Biochemist: The target is an IPExxxVDY family protein from Bacteroidota: MSKIVLSLEEDYDFVLIGISCHTKDYRLCWELNKILAVDLIRAENLEISKKNIVSSFSFYEFIDDANYIEYYLISNRGNSGYLVPEQKTMDFFLMIKGNISDNHTKNCIAKINSLSLVLTSFNVNPNQLKSKQNLLF

The starting binder is a nanobody, numbered sequentially along its chain: QLQLVESGGGLVQAGGSMRLSCAASGSVSGRDMGWHRQAPGKQRELVAAIAFRRTYYDDSVKGRFTISRDNTKNTVYLQMNSLKVEDTAVYYCARRAFGEDEFAYWGQGTQVTVSS

Predicted complex (target, then binder):
Amino acid sequence: MSKIVLSLEEDYDFVLIGISCHTKDYRLCWELNKILAVDLIRAENLEISKKNIVSSFSFYEFIDDANYIEYYLISNRGNSGYLVPEQKTMDFFLMIKGNISDNHTKNCIAKINSLSLVLTSFNVNPNQLKSKQNLLF
Amino acid sequence: QLQLVESGGGLVQAGGSMRLSCAASGSVSGRDMGWHRQAPGKQRELVAAIAFRRTYYDDSVKGRFTISRDNTKNTVYLQMNSLKVEDTAVYYCARRAFGEDEFAYWGQGTQVTVSS
Repeated sequence: MSKIVLSLEEDYDFVLIGISCHTKDYRLCWELNKILAVDLIRAENLEISKKNIVSSFSFYEFIDDANYIEYYLISNRGNSGYLVPEQKTMDFFLMIKGNISDNHTKNCIAKINSLSLVLTSFNVNPNQLKSKQNLLF
Repeated sequence: QLQLVESGGGLVQAGGSMRLSCAASGSVSGRDMGWHRQAPGKQRELVAAIAFRRTYYDDSVKGRFTISRDNTKNTVYLQMNSLKVEDTAVYYCARRAFGEDEFAYWGQGTQVTVSS
């Protein structure tokens, strides 16, 4: 009835960076804003309902219209489970939509890894995730 | 709780133009949003959708309708040109349910009537 007939093709053409970081979402958000020179702002949580269980995930966004790039910081651990259960060691994902180079991506990861509160971060191929549908919004 | 409120509908002559607005209580930037319509006695159908740098249009409206958004006003628009009597319907604004391939959050609808 209301299903998108998806000439909008499920589009996983974005950069996904997993971040292992034992801190609060807002603390990581502040550090990312500084090191990446962006302005992630808290938006409404993303909610998934499965088997009558609602999981809620923190969600930050920054839309850089001038450069045609969108940034999202999303928690992997919700109140009732994981956004991407096959990546339980990642506490957060930074998603970048737009035309950025592999070198730019590598530089972003290096900057994130330089943060003292970050244990590790690395590029995750979203197309290889079983739970990739959970990354569409 | 997300609220979507459509406005801008009404009566228009065939060949005319009209712009529908959908005011959202939350952010529309970076979200998959769509316009659907339901004509009398017919099923609700997707008319247009907007995602990151991509738009979708039903074949019946391509070249005549344009979906757009204004992130500063949390508003999605449907510009409808060269209107036909067949475009008469109630038009609904909707947002994708997170983690799903379907729309789940719906407005109340606005009536568009195209007279010959």

Where is the site?

Structural biologist: It spans target strand residues including L46, F59, E61, E70 and K97, the loop around E44, and both ends of the chain. All structures and effects on binding here are a prediction model's estimates, not measurements.

Biochemist: The first trial makes binder mutations R54K in CDR2 and E100S in CDR3, starting from a design with no reliable pose. Briefly, the effect on binding?

Structural biologist: A large predicted improvement, and both carry forward. K54 just grazes target D11, and S100 target Q133. Such light contacts don't explain the gain, and neither mutation can be credited alone.

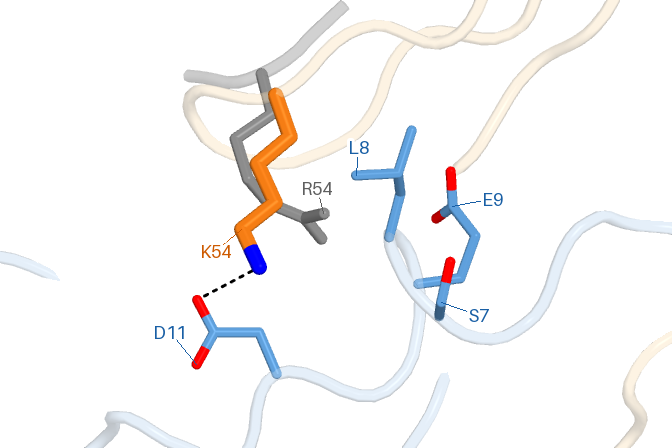
R54K near target S7, L8, E9 and D11, with the old side chain gray, the new one orange and target residues blue. Dashes in these pictures mark polar contacts in a single prediction; the text goes by what most predictions agree on, which may be fewer bonds.

Biochemist: Next are G30D and A49K. G30, in CDR1, brushes target I63, E70, Y72 and F137, while A49 has no steady contact. What is the consequence for binding?

Structural biologist: Greatly reduced predicted binding, with no reliable pose. Aspartate could be crowded or repelled near target E70, though the lysine may be responsible instead.

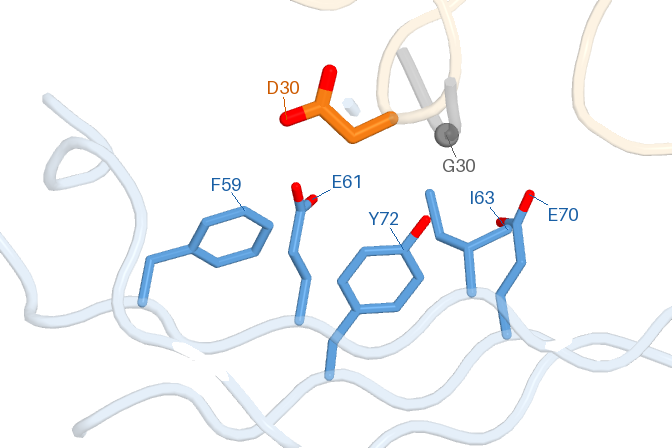
G30D with target F59, E61, I63, E70 and Y72.

Biochemist: Binder R31 lies against target F59 and F137 and forms a salt bridge with E61. Does R31Y make it stick better?

Structural biologist: No, predicted binding is far worse, and the placement becomes uncertain. Tyrosine offers packing surface but no positive charge, so the salt bridge probably matters.

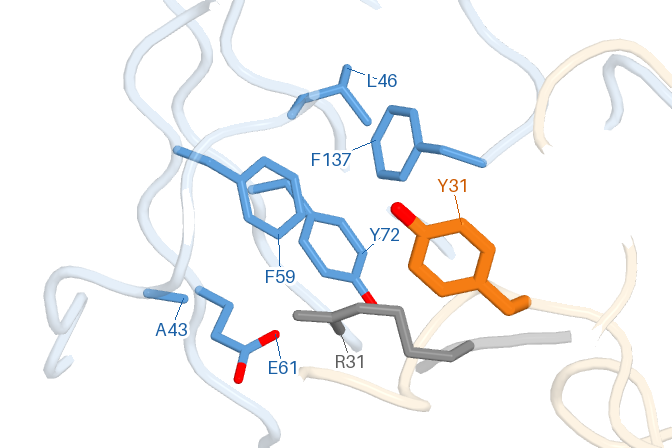
R31Y with target A43, L46, F59, E61, Y72 and F137.

Biochemist: Binder D32 rests against target F137, and their backbones share a hydrogen bond. Is D32I bad news?

Structural biologist: Yes, modelled binding suffers badly. I32 only skims target L8 and F137, the hydrogen bond is gone, and binder R96 loses its packing against target L136 and F137. Aspartate may help position that arginine.

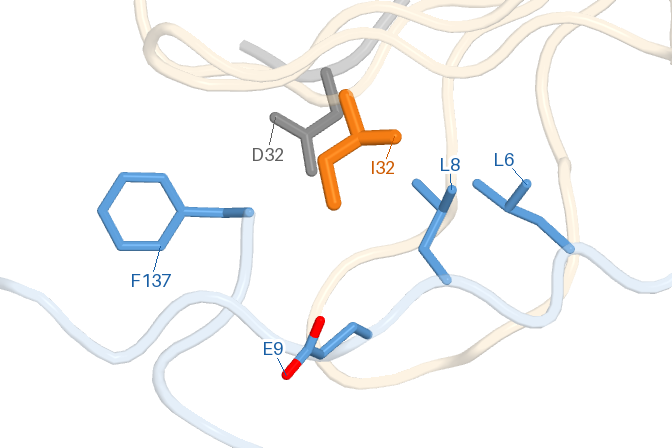
D32I with target L6, L8, E9 and F137.

Biochemist: In CDR2, F52 covers target E70, K97 and G98. In CDR3, G99 makes a backbone hydrogen bond with target L136. Is F52T with G99E an improvement or a regression?

Structural biologist: A large predicted regression, leaving no dependable pose. Threonine may be too small to replace the ring, and glutamate may strain a backbone shape that suits glycine.

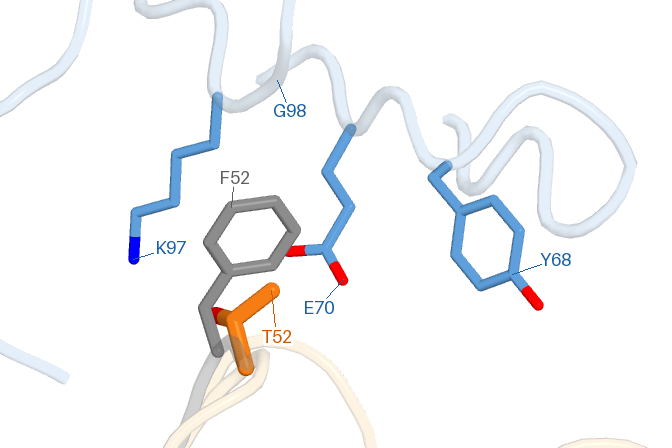
F52T, with the variant laid onto the earlier design's pose, beside target Y68, E70, K97 and G98.

Biochemist: Binder R95 forms a salt bridge with target E44, and binder D101 grazes target I4, L6 and Q133. What do R95Y and D101S do to binding?

Structural biologist: They severely impair it in the prediction, and no clear pose emerges. Losing the salt bridge is a plausible cause, but D101S could contribute.

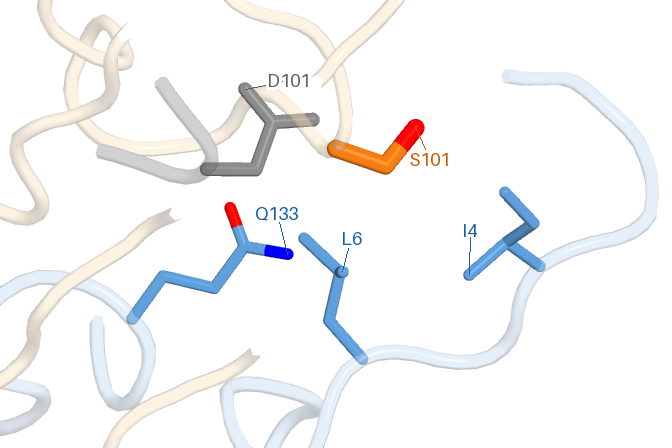
D101S with target I4, L6 and Q133.

Biochemist: Binder R96 presses against target L136 and F137, near the backbone bond from binder G99. How would you summarise R96G with G99L?

Structural biologist: Much weaker expected binding, without a trustworthy placement. One mutation removes a long packing side chain and the other restricts the backbone. Either could loosen CDR3's hold on the target's tail.

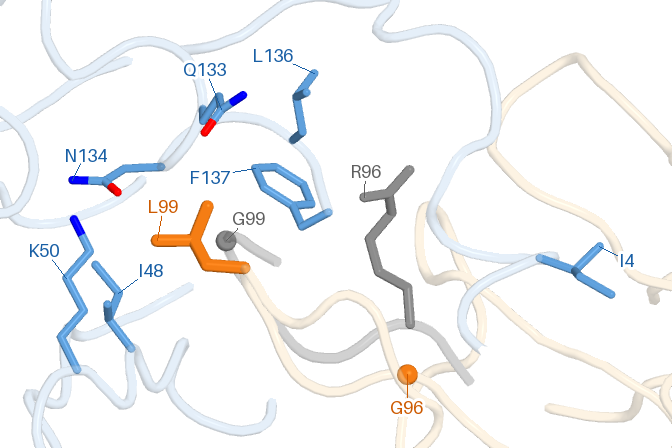
G99L and R96G with target I4, I48, K50, Q133, N134, L136 and F137.

Biochemist: S29, in CDR1, lightly touches target E61 and I63. Does S29G help it stick?

Structural biologist: No, predicted binding stays roughly level, so serine remains. Glycine keeps both light contacts, suggesting the hydroxyl adds little. Elsewhere, binder A49 gains packing against target L8, while binder F103 loses it with target I4.

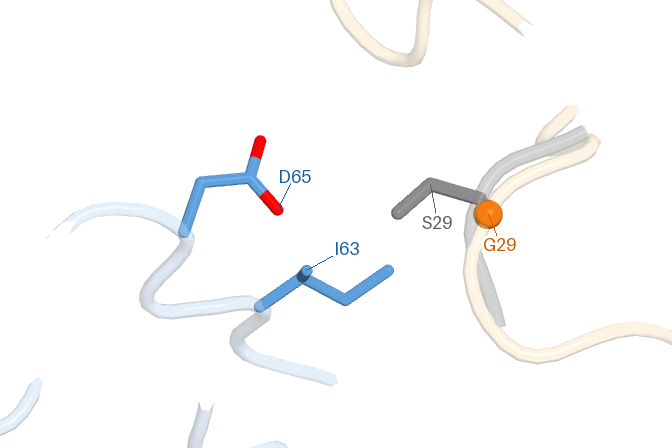
S29G with target I63 and D65.

Biochemist: G30V and F52Q change the glycine beside target I63 and Y72 and the ring over target E70, K97 and G98. Does that hurt?

Structural biologist: Yes, computed binding drops steeply, and the pose is unresolved. Valine may crowd a tight spot, or flexible, polar glutamine may be a poor substitute for a flat ring.

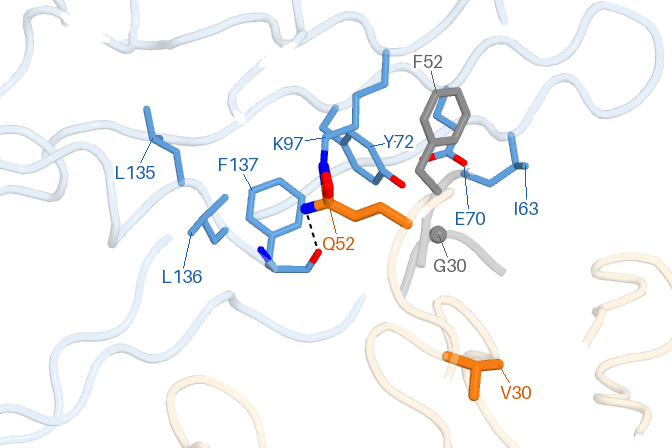
F52Q and G30V with target I63, E70, Y72, K97, L135, L136 and F137.

Biochemist: Now G30V comes with R96W, replacing the arginine against target L136 and F137. Better or worse than the best design so far?

Structural biologist: Far worse, by prediction, with no convincing pose. Both add bulk where there may be little room, and tryptophan also removes a charge.

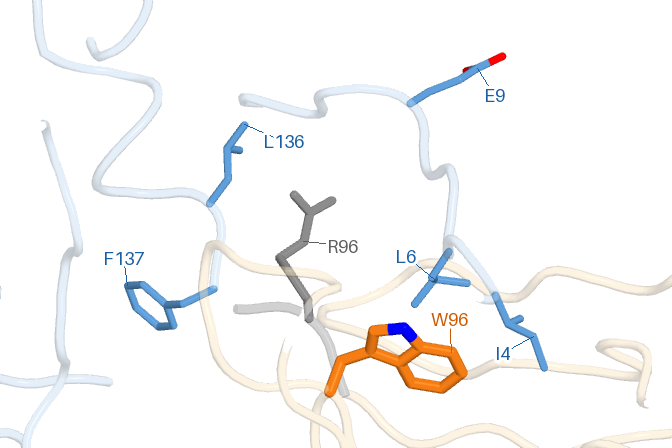
R96W with target I4, L6, E9, L136 and F137.

Biochemist: Y56, in CDR2, leans on target L8. What about Y56W together with R96I, at that same arginine?

Structural biologist: The pair impairs predicted binding. W56 reaches target I4, S7 and L8, but I96 only brushes L136 and F137. The pose shifts: binder L2 meets target E44, and binder S29 hydrogen-bonds to target E61. Binder R31 trades its salt bridge for a bond to E44's backbone, and binder F98 loses target L46 and F137. The losses apparently outweigh the gains.

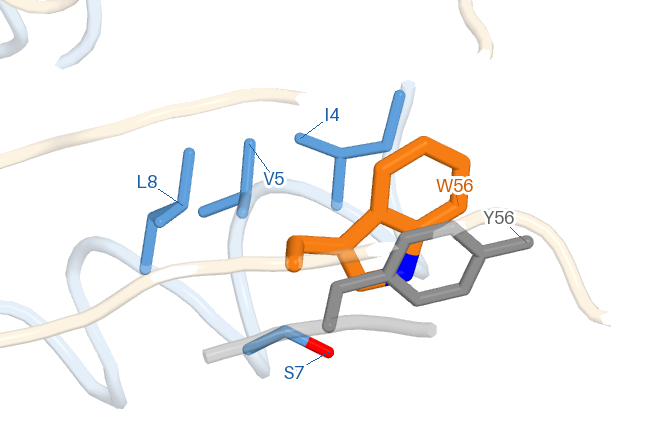
Y56W with target I4, V5, S7 and L8.

Biochemist: G30R changes the glycine near target E70, and F103I changes a CDR3 ring resting on target I4. The consequence?

Structural biologist: Sharply reduced binding in the model, with no settled pose. Acidic, hydrophobic and basic replacements of G30 all accompany losses, suggesting limited space, although each comes with a second mutation.

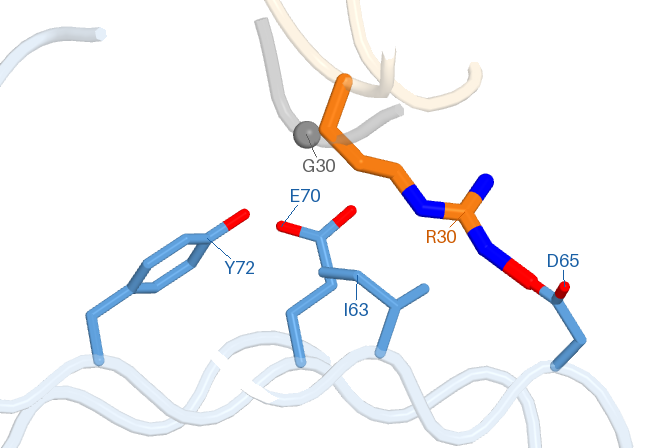
G30R with target I63, D65, E70 and Y72.

Biochemist: F52L alone replaces the ring over target E70, K97 and G98. Does the binder hold better?

Structural biologist: No, it is predicted to hold far less well. L52 contacts target Y68 and E70 but gives up K97 and G98. Binder D32 and F103 also lose their packing. Hydrophobicity alone seems insufficient without the ring's breadth.

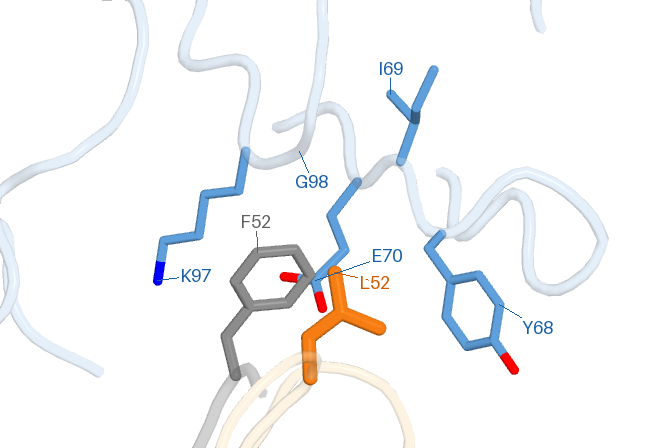
F52L with target Y68, I69, E70, K97 and G98.

Biochemist: Y56N replaces the tyrosine against target L8. Is that bad news?

Structural biologist: No, good news: predicted binding rises, and N56 carries forward. It only grazes target L6 and E9, but the pose shifts. Binder framework residue L46 settles against target L6 and S7, and binder R53 against target Y68, while binder F103 leaves target I4. The smaller side chain may allow a better overall fit.

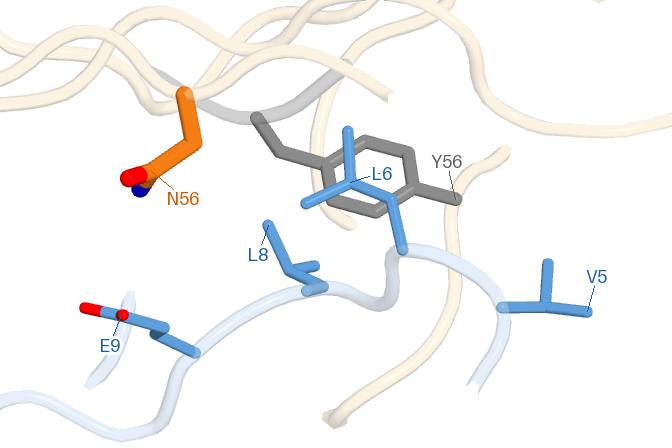
Y56N with target V5, L6, L8 and E9.

Biochemist: Binder R96 now lies against target L8, L136 and F137 and hydrogen-bonds to E9's backbone. Is R96M an improvement or a regression?

Structural biologist: A large predicted regression, with no reliable placement. Methionine is long and flexible too, so arginine's charged, hydrogen-bonding tip is probably what is missed.

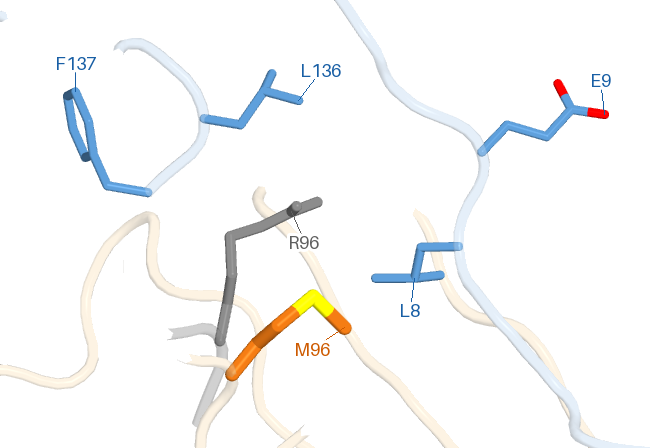
R96M with target L8, E9, L136 and F137.

Biochemist: Which design is best overall?

Structural biologist: The one carrying R54K, Y56N and E100S. It has a confidently modelled interface and far better predicted binding than the start: QLQLVESGGGLVQAGGSMRLSCAASGSVSGRDMGWHRQAPGKQRELVAAIAFRKTNYDDSVKGRFTISRDNTKNTVYLQMNSLKVEDTAVYYCARRAFGSDEFAYWGQGTQVTVSS

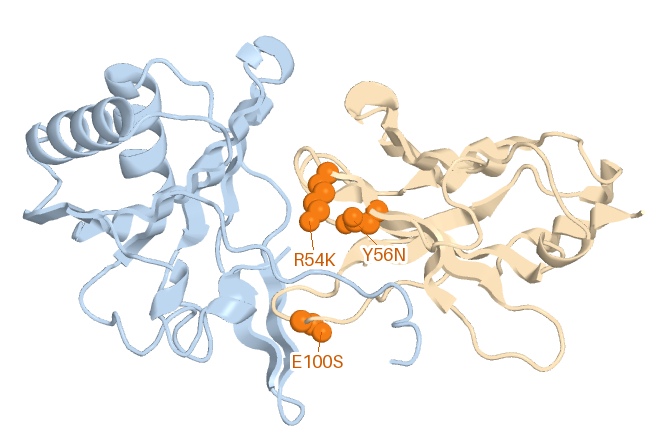
The final complex, with the target pale blue, the binder pale orange and the side chains changed by R54K, Y56N and E100S as orange spheres.

Biochemist: What does this target want from a binder?

Structural biologist: The predictions favor enclosing target F137 with binder R31, D32, R96 and F98, while binder D32 and G99 bond to the tail's backbone. They favor positive side chains facing the target's acids: binder R31, K54 and R95 pair with target E61, E9 and E44, respectively. Binder L46 and F103 add hydrophobic packing along target L6 to L8, although binder D101 remains near the like charge of target E10.

Single mutations support arginine at binder positions 31 and 96, aspartate at 32, phenylalanine at 52, and asparagine over tyrosine at 56. Avoid trading those charges for hydrophobic groups or shrinking the ring at 52. On the weaker evidence of paired mutations, keep K54, R95 and S100, and avoid adding side chains at G30 and G99.